# Editing a minibinder against a DUF4158 domain-containing protein

Target, a DUF4158 domain-containing protein from Bacillales (possibly one domain of it): MEQQWTKEELIEYFSLLQPERQLIEAKNFETRLGFAVLFKYFQHEARFPDRAEDVPLPVIEFLAKHLRVSTDHFNSPSFLYKHKMT

Starting design, a 72-residue minibinder: QSASAVRVVDGRFVVTSTDRPALRARLRELLGGDGEEALEFALRLVEWLIEHGDPFTEADVVEAVRLSRRRR

Predicted structure:
Amino acid sequence: MEQQWTKEELIEYFSLLQPERQLIEAKNFETRLGFAVLFKYFQHEARFPDRAEDVPLPVIEFLAKHLRVSTDHFNSPSFLYKHKMT
Amino acid sequence: QSASAVRVVDGRFVVTSTDRPALRARLRELLGGDGEEALEFALRLVEWLIEHGDPFTEADVVEAVRLSRRRR
Repeated sequence: MEQQWTKEELIEYFSLLQPERQLIEAKNFETRLGFAVLFKYFQHEARFPDRAEDVPLPVIEFLAKHLRVSTDHFNSPSFLYKHKMT
Repeated sequence: QSASAVRVVDGRFVVTSTDRPALRARLRELLGGDGEEALEFALRLVEWLIEHGDPFTEADVVEAVRLSRRRR
């Protein structure tokens, strides 16, 4: 996958449709971003990435921003992996 | 109510081992004739969700696979 994306390209190719957003937002915060990234990557590449590093940072940041993990729900890093607490 | 390597705990799937053949067989049943590419996506998605401890249902997996393939 290309490593650089303009804002218009991110909006065009990586925006979440309403059914996609609903499915993704039903997941736990710790999994939500990872799930969205794998979903959109597969949607565009027709394959999974071999490693997390194969996913361009701008794509990850775009999805995290659009999923807007509410600060009302978290007081810790909103999109970093966290230890399972339950 | 659990498959060989998969148990249900509090309405969530929990894989107790890396029994990929059993998981693959179950996902093939759920997806029907969607093809091998959809099956591979579903398998990796389930393993990812289980590894991270995220609750999900079989219906969630089917919907995710079908949404990802439609593109629109």

The site was a mostly helical surface of the target, with hydrophobic residues such as Phe35, Leu38, Phe39 and Phe42 alongside polar ones such as Lys27, Thr31 and Gln43. All structures and binding outcomes here came from computational prediction, not from measurement. Every edit was to the binder and was made on the best design so far.

## Trial 1: L67R and R72Y

These edits changed Leu67 in helix 3 and Arg72 at the C-terminus. Neither had known contacts, since the starting design could not be placed reliably on the target. The variant was predicted to bind worse and was dropped. It too lacked a reliable placement, so no contacts explained the result.

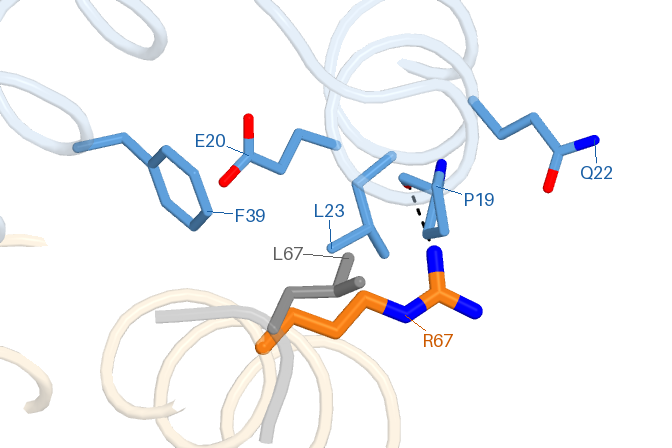
L67R near target Pro19, Glu20, Leu23 and Phe39, with the old side chain gray, the new one orange and target residues blue. Dashes in these pictures mark polar contacts in a single prediction; the text follows the consensus of the predictions, so the two can differ.

## Trial 2: W48Y

Trp48 in helix 2, also without assignable contacts, became tyrosine. Predicted binding improved, and the edit was kept. The binder now had a defined position, with Tyr48 hydrogen-bonded to the backbone of target Thr31 and nestled against Thr31, Gly34, Phe35, Leu38 and Phe79. The smaller ring probably fitted this mostly hydrophobic spot more easily.

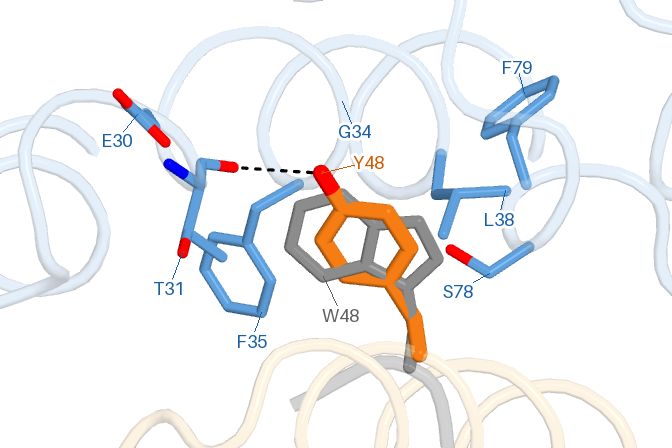
W48Y, with the old binder laid onto the new pose, among target Thr31, Gly34, Phe35, Leu38 and Phe79.

## Trial 3: R44E and D54E

Arg44 in helix 2 had lain against target Phe48 and Leu80. Asp54, in a loop, had touched target Lys27, Asn28 and Thr31, hydrogen-bonding to Thr31 and the Asn28 backbone. The variant was predicted to bind far worse, with no reliable placement, and was discarded. Reversing the charge at 44 or outgrowing the short hydrogen-bonding reach at 54 could each have been responsible.

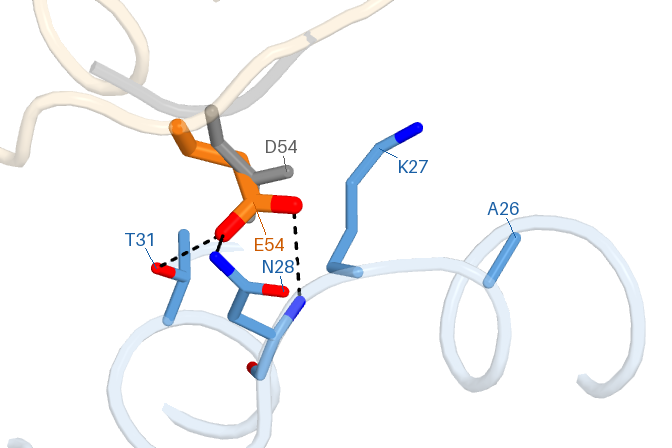
D54E beside target Ala26, Lys27, Asn28 and Thr31.

## Trial 4: T18M and R71Q

Loop residue Thr18 had only grazed target Thr86. Arg71 in helix 3 had touched target Tyr13 and Gln43, hydrogen-bonded to Gln43 and the Glu12 and Tyr13 backbone, and sat near the like-charged Lys40. Predicted binding was about the same, and neither edit was kept. Met18 made no lasting contact and Gln71 touched only Gln43, while binder Tyr48 gained a hydrogen bond to the target's Gly34 backbone. Arginine's extra contacts seemed dispensable, perhaps offset by repulsion from Lys40.

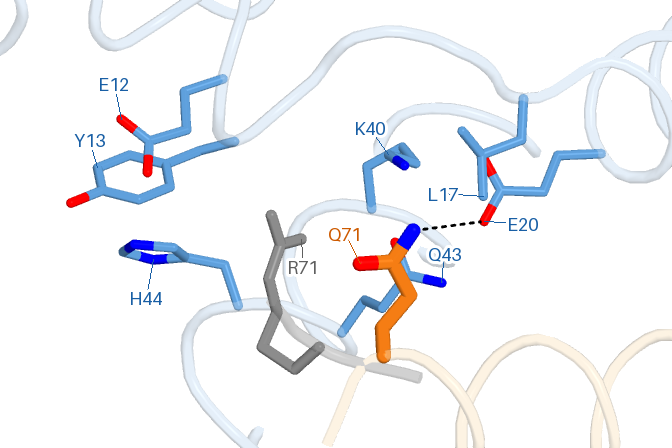
R71Q near target Glu12, Tyr13, Lys40 and Gln43.

## Trial 5: F41E and A64V

Phe41 in helix 2 had rested on target Phe39, Phe42 and Phe48, and Ala64 in helix 3 on Phe39. The prediction was for far worse binding, so the pair was dropped. The binder no longer settled on the target. Burying a carboxylate among aromatic rings was a likely cause, although the branched valine may have contributed.

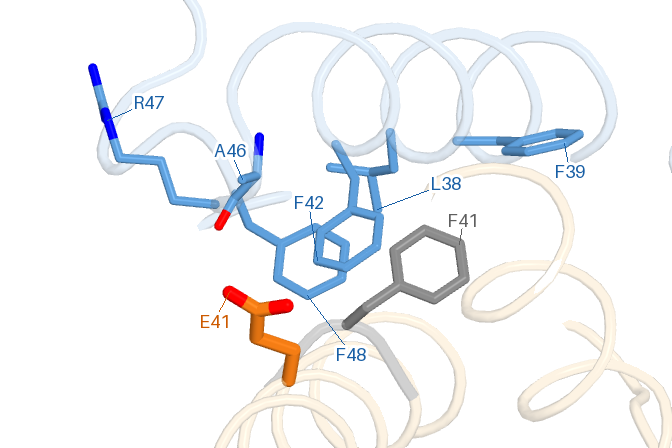
F41E facing target Leu38, Phe39, Phe42 and Phe48.

## Trial 6: E40D and A64L

Glu40 in helix 2 had brushed target Phe48, while Ala64 had touched Phe39. Predicted binding barely changed, and the edits were set aside. Asp40 still brushed Phe48, and Leu64 reached target Leu23 and Phe35 instead of Phe39. Position 64 apparently had room for a larger hydrophobic side chain, with no evident benefit.

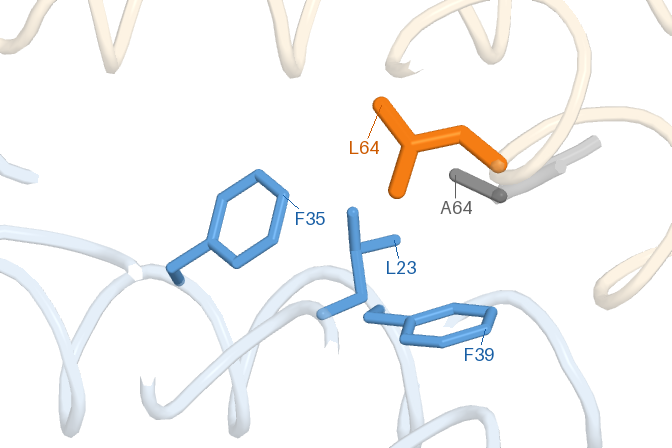
A64L beside target Leu23, Phe35 and Phe39.

## Trial 7: R20L and F41Y

Arg20 in helix 1 had made no lasting target contact, and Phe41 had sat among the target's phenylalanines. This variant was predicted to bind far worse and was not kept. Its placement became uncertain. The added hydroxyl may have found no partner in that nonpolar cluster, though an effect of R20L on the binder's fold could not be excluded.

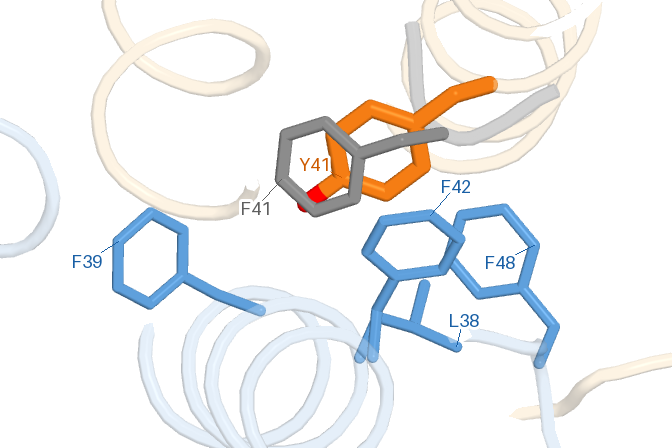
F41Y facing target Leu38, Phe39, Phe42 and Phe48.

## Trial 8: Y48R and I50M

Tyr48 had filled the spot around target Thr31, Gly34, Phe35 and Leu38, while Ile50, also in helix 2, had no persistent target contact. Predicted binding fell sharply, and the variant was discarded. No reliable placement remained. Exchanging a ring for a flexible, charged chain was the likelier cause, but the edits were not tested apart.

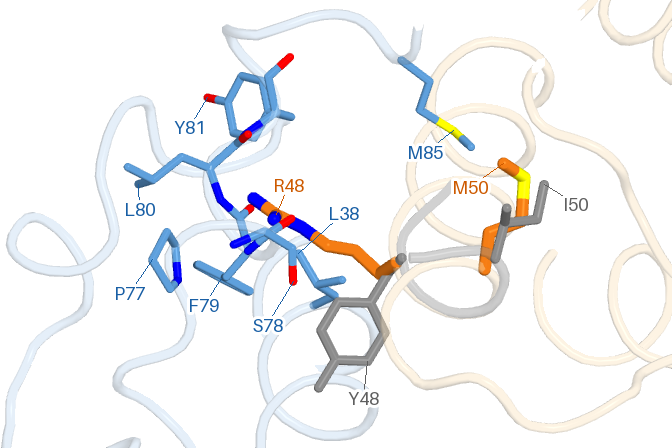
Y48R and I50M, with the variant laid onto the earlier design's pose, near target Leu38, Ser78, Phe79 and Leu80.

## Trial 9: E37L and S68W

Glu37 in helix 2 had leaned on target Phe42, and Ser68 in helix 3 had scarcely reached Phe39 and Gln43. Together the edits were predicted to bind better, and both were carried forward. Leu37 kept the Phe42 contact, and Trp68 lay against Phe42 and Gln43, plausibly giving the aromatic ring a better nonpolar cover. Target Lys27 also traded its salt bridge with binder Asp60 for one with Asp54.

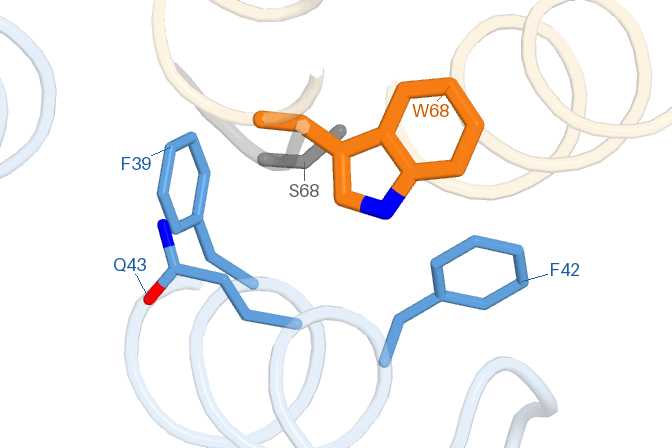
S68W beside target Phe39, Phe42 and Gln43.

## Trial 10: L37E and Y48W

These edits restored two starting residues. Leu37 had touched target Phe42, and Tyr48 had contacted Thr31, Gly34, Phe35 and Leu38. The variant was predicted to bind worse and was dropped. Glu37 and Trp48 retained those contacts, including the hydrogen bond to the Thr31 backbone, and Trp48 added target Pro77. However, binder His52 lost its hydrogen bond to target Ser78, and target Lys27 switched back from Asp54 to Asp60. The larger ring may have shifted its neighbours, and glutamate probably suited Phe42 less well.

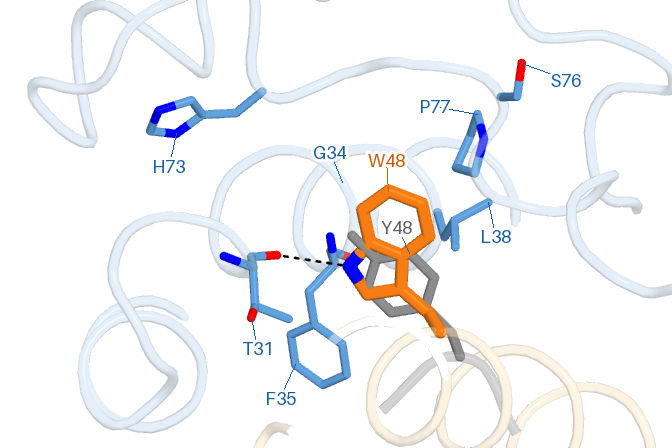
Y48W among target Thr31, Gly34, Phe35, Leu38 and Pro77.

## Trial 11: E40R and F41L

Glu40 had skimmed target Phe48, and Phe41 had by now been touching just Phe39 and Phe42. Better binding was predicted, and this became the best design so far. Arg40 lay against Phe42, Leu41 reached Phe39, Phe42 and Phe48, and binder Trp68 gained contact with Phe39. Leucine may have fitted the cluster more snugly while staying nonpolar, and arginine can lie favorably along a ring. Neither edit was tested alone.

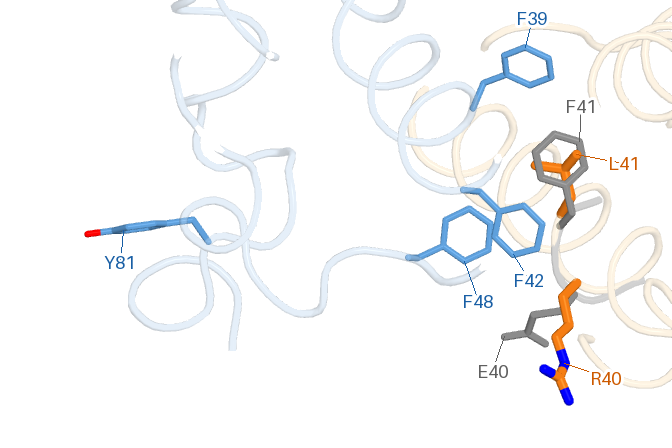
F41L and E40R beside target Phe39, Phe42, Phe48 and Tyr81.

## Trial 12: Q1P and H52D

Gln1, at the N-terminus, had no regular target contact. His52 in helix 2 had touched target Thr31 and Ser78 and hydrogen-bonded to Ser78. Predicted binding worsened, and the edits were dropped. Pro1 made no lasting contact, while Asp52 kept the hydrogen bond and the Thr31 contact but no longer packed against Ser78. A small, charged side chain may have suited this spot less well than a ring.

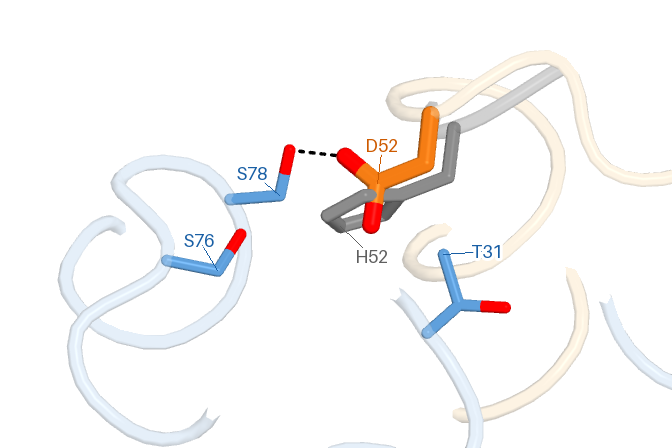
H52D near target Thr31, Ser76 and Ser78.

## Trial 13: R71S

Arg71 had now been forming a salt bridge with target Glu20, hydrogen-bonding to the Glu12 and Ser15 backbone, and touching Leu17 and Gln43, still near Lys40. Serine left predicted binding essentially unchanged and was not adopted here. Ser71 touched and hydrogen-bonded to Gln43 alone. As in trial 4, arginine's many contacts seemed to bring little net benefit.

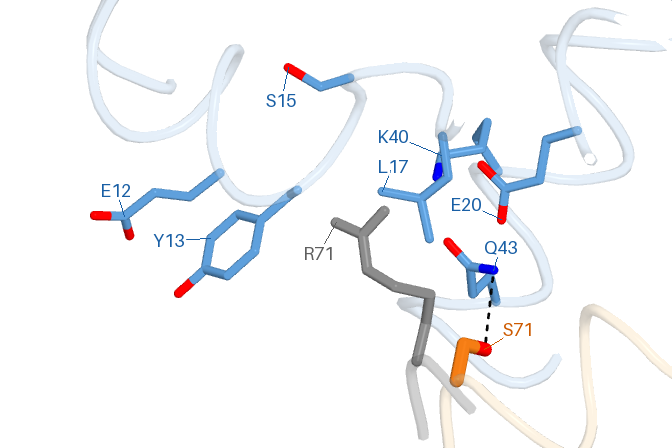
R71S near target Glu12, Ser15, Leu17, Glu20, Lys40 and Gln43.

## Trial 14: Q1P and D60E

Gln1 had no lasting target contact, and Asp60 in helix 3 had touched target Leu23. The variant was predicted to bind about equally well and was set aside. Pro1 again found no partner, while Glu60 kept Leu23 and formed a salt bridge with target Lys27. That bridge may have added little because binder Asp54 was already nearby.

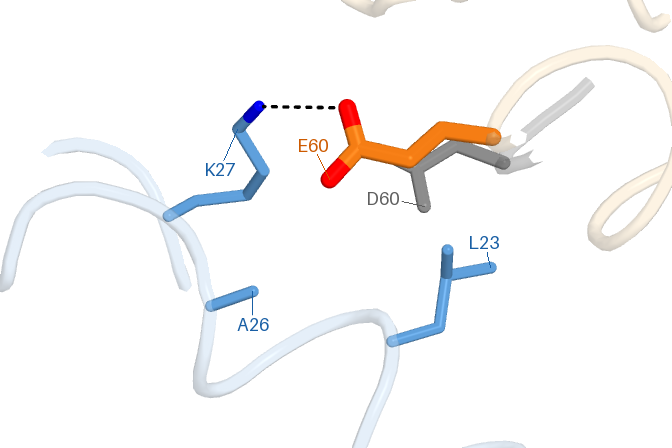
D60E beside target Leu23, Ala26 and Lys27.

## Trial 15: G32R and R71S

Loop residue Gly32 had no persistent target contact, while Arg71 had held the contacts described in trial 13. The pair was predicted to bind better, and both edits were kept. Ser71 again hydrogen-bonded to target Gln43, and Arg32 made no lasting contact. Since R71S alone had been neutral, the gain seemed to need G32R, but the contacts did not explain it.

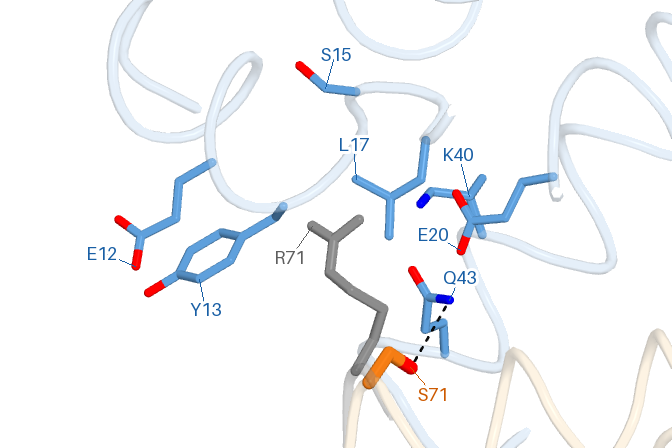
R71S near target Glu12, Ser15, Leu17, Glu20, Lys40 and Gln43.

## Trial 16: P21G and H52D

Pro21 in helix 1 had no regular target contact, and His52 had touched target Thr31 and Ser78, hydrogen-bonding to the latter. Worse binding was predicted, and the variant was dropped. Gly21 found no partner and Asp52 retained histidine's contacts, so the contacts offered no explanation. H52D was shared with trial 12, making it the likelier cause, although glycine could have loosened helix 1.

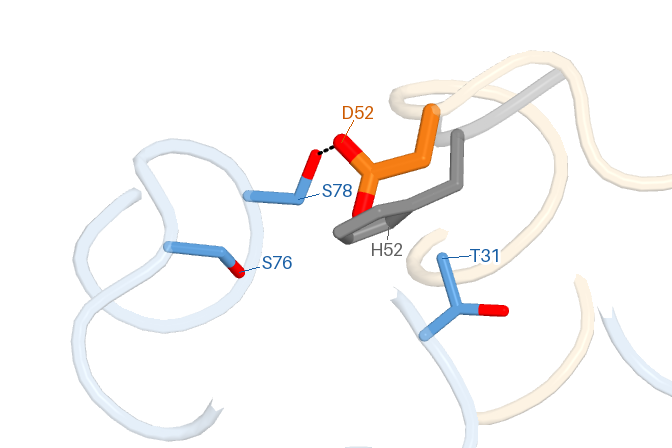
H52D near target Thr31, Ser76 and Ser78.

## The final design

The best design overall came from trial 15: QSASAVRVVDGRFVVTSTDRPALRARLRELLRGDGELALRLALRLVEYLIEHGDPFTEADVVEAVRLWRRSR

It carried G32R, E37L, E40R, F41L, W48Y, S68W and R71S. It was predicted to bind far better than the start, with a confidently modelled interface.

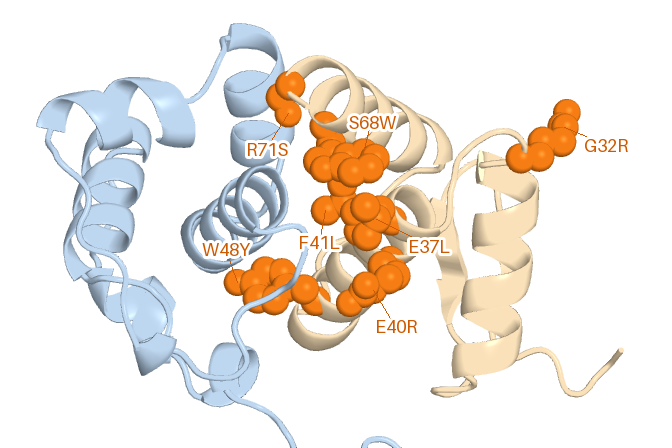
The final complex, with the target pale blue, the binder pale orange and side chains that differ from the start as orange spheres.

## What this target wants from a binder

The predictions favored nonpolar cover for the target's Phe39, Phe42 and Phe48, supplied by binder Leu37, Leu41 and Trp68 and flanked by Arg40 and Arg44. They favored tyrosine at binder position 48, against target Thr31, Gly34, Phe35 and Leu38, with binder Leu45, Leu49 and Phe56 also covering Phe35. At the polar edge, the favored designs kept His52 beside target Ser78, Asp54 hydrogen-bonded to Asn28 and Thr31, and an acidic residue near Lys27. Binder position 71 tolerated shorter polar side chains.

The predictions argued against tryptophan at binder position 48. Variants with glutamate or tyrosine at 41, arginine at 48, aspartate at 52, or R44E with D54E were also disfavored, though each was tested only as part of a pair of edits.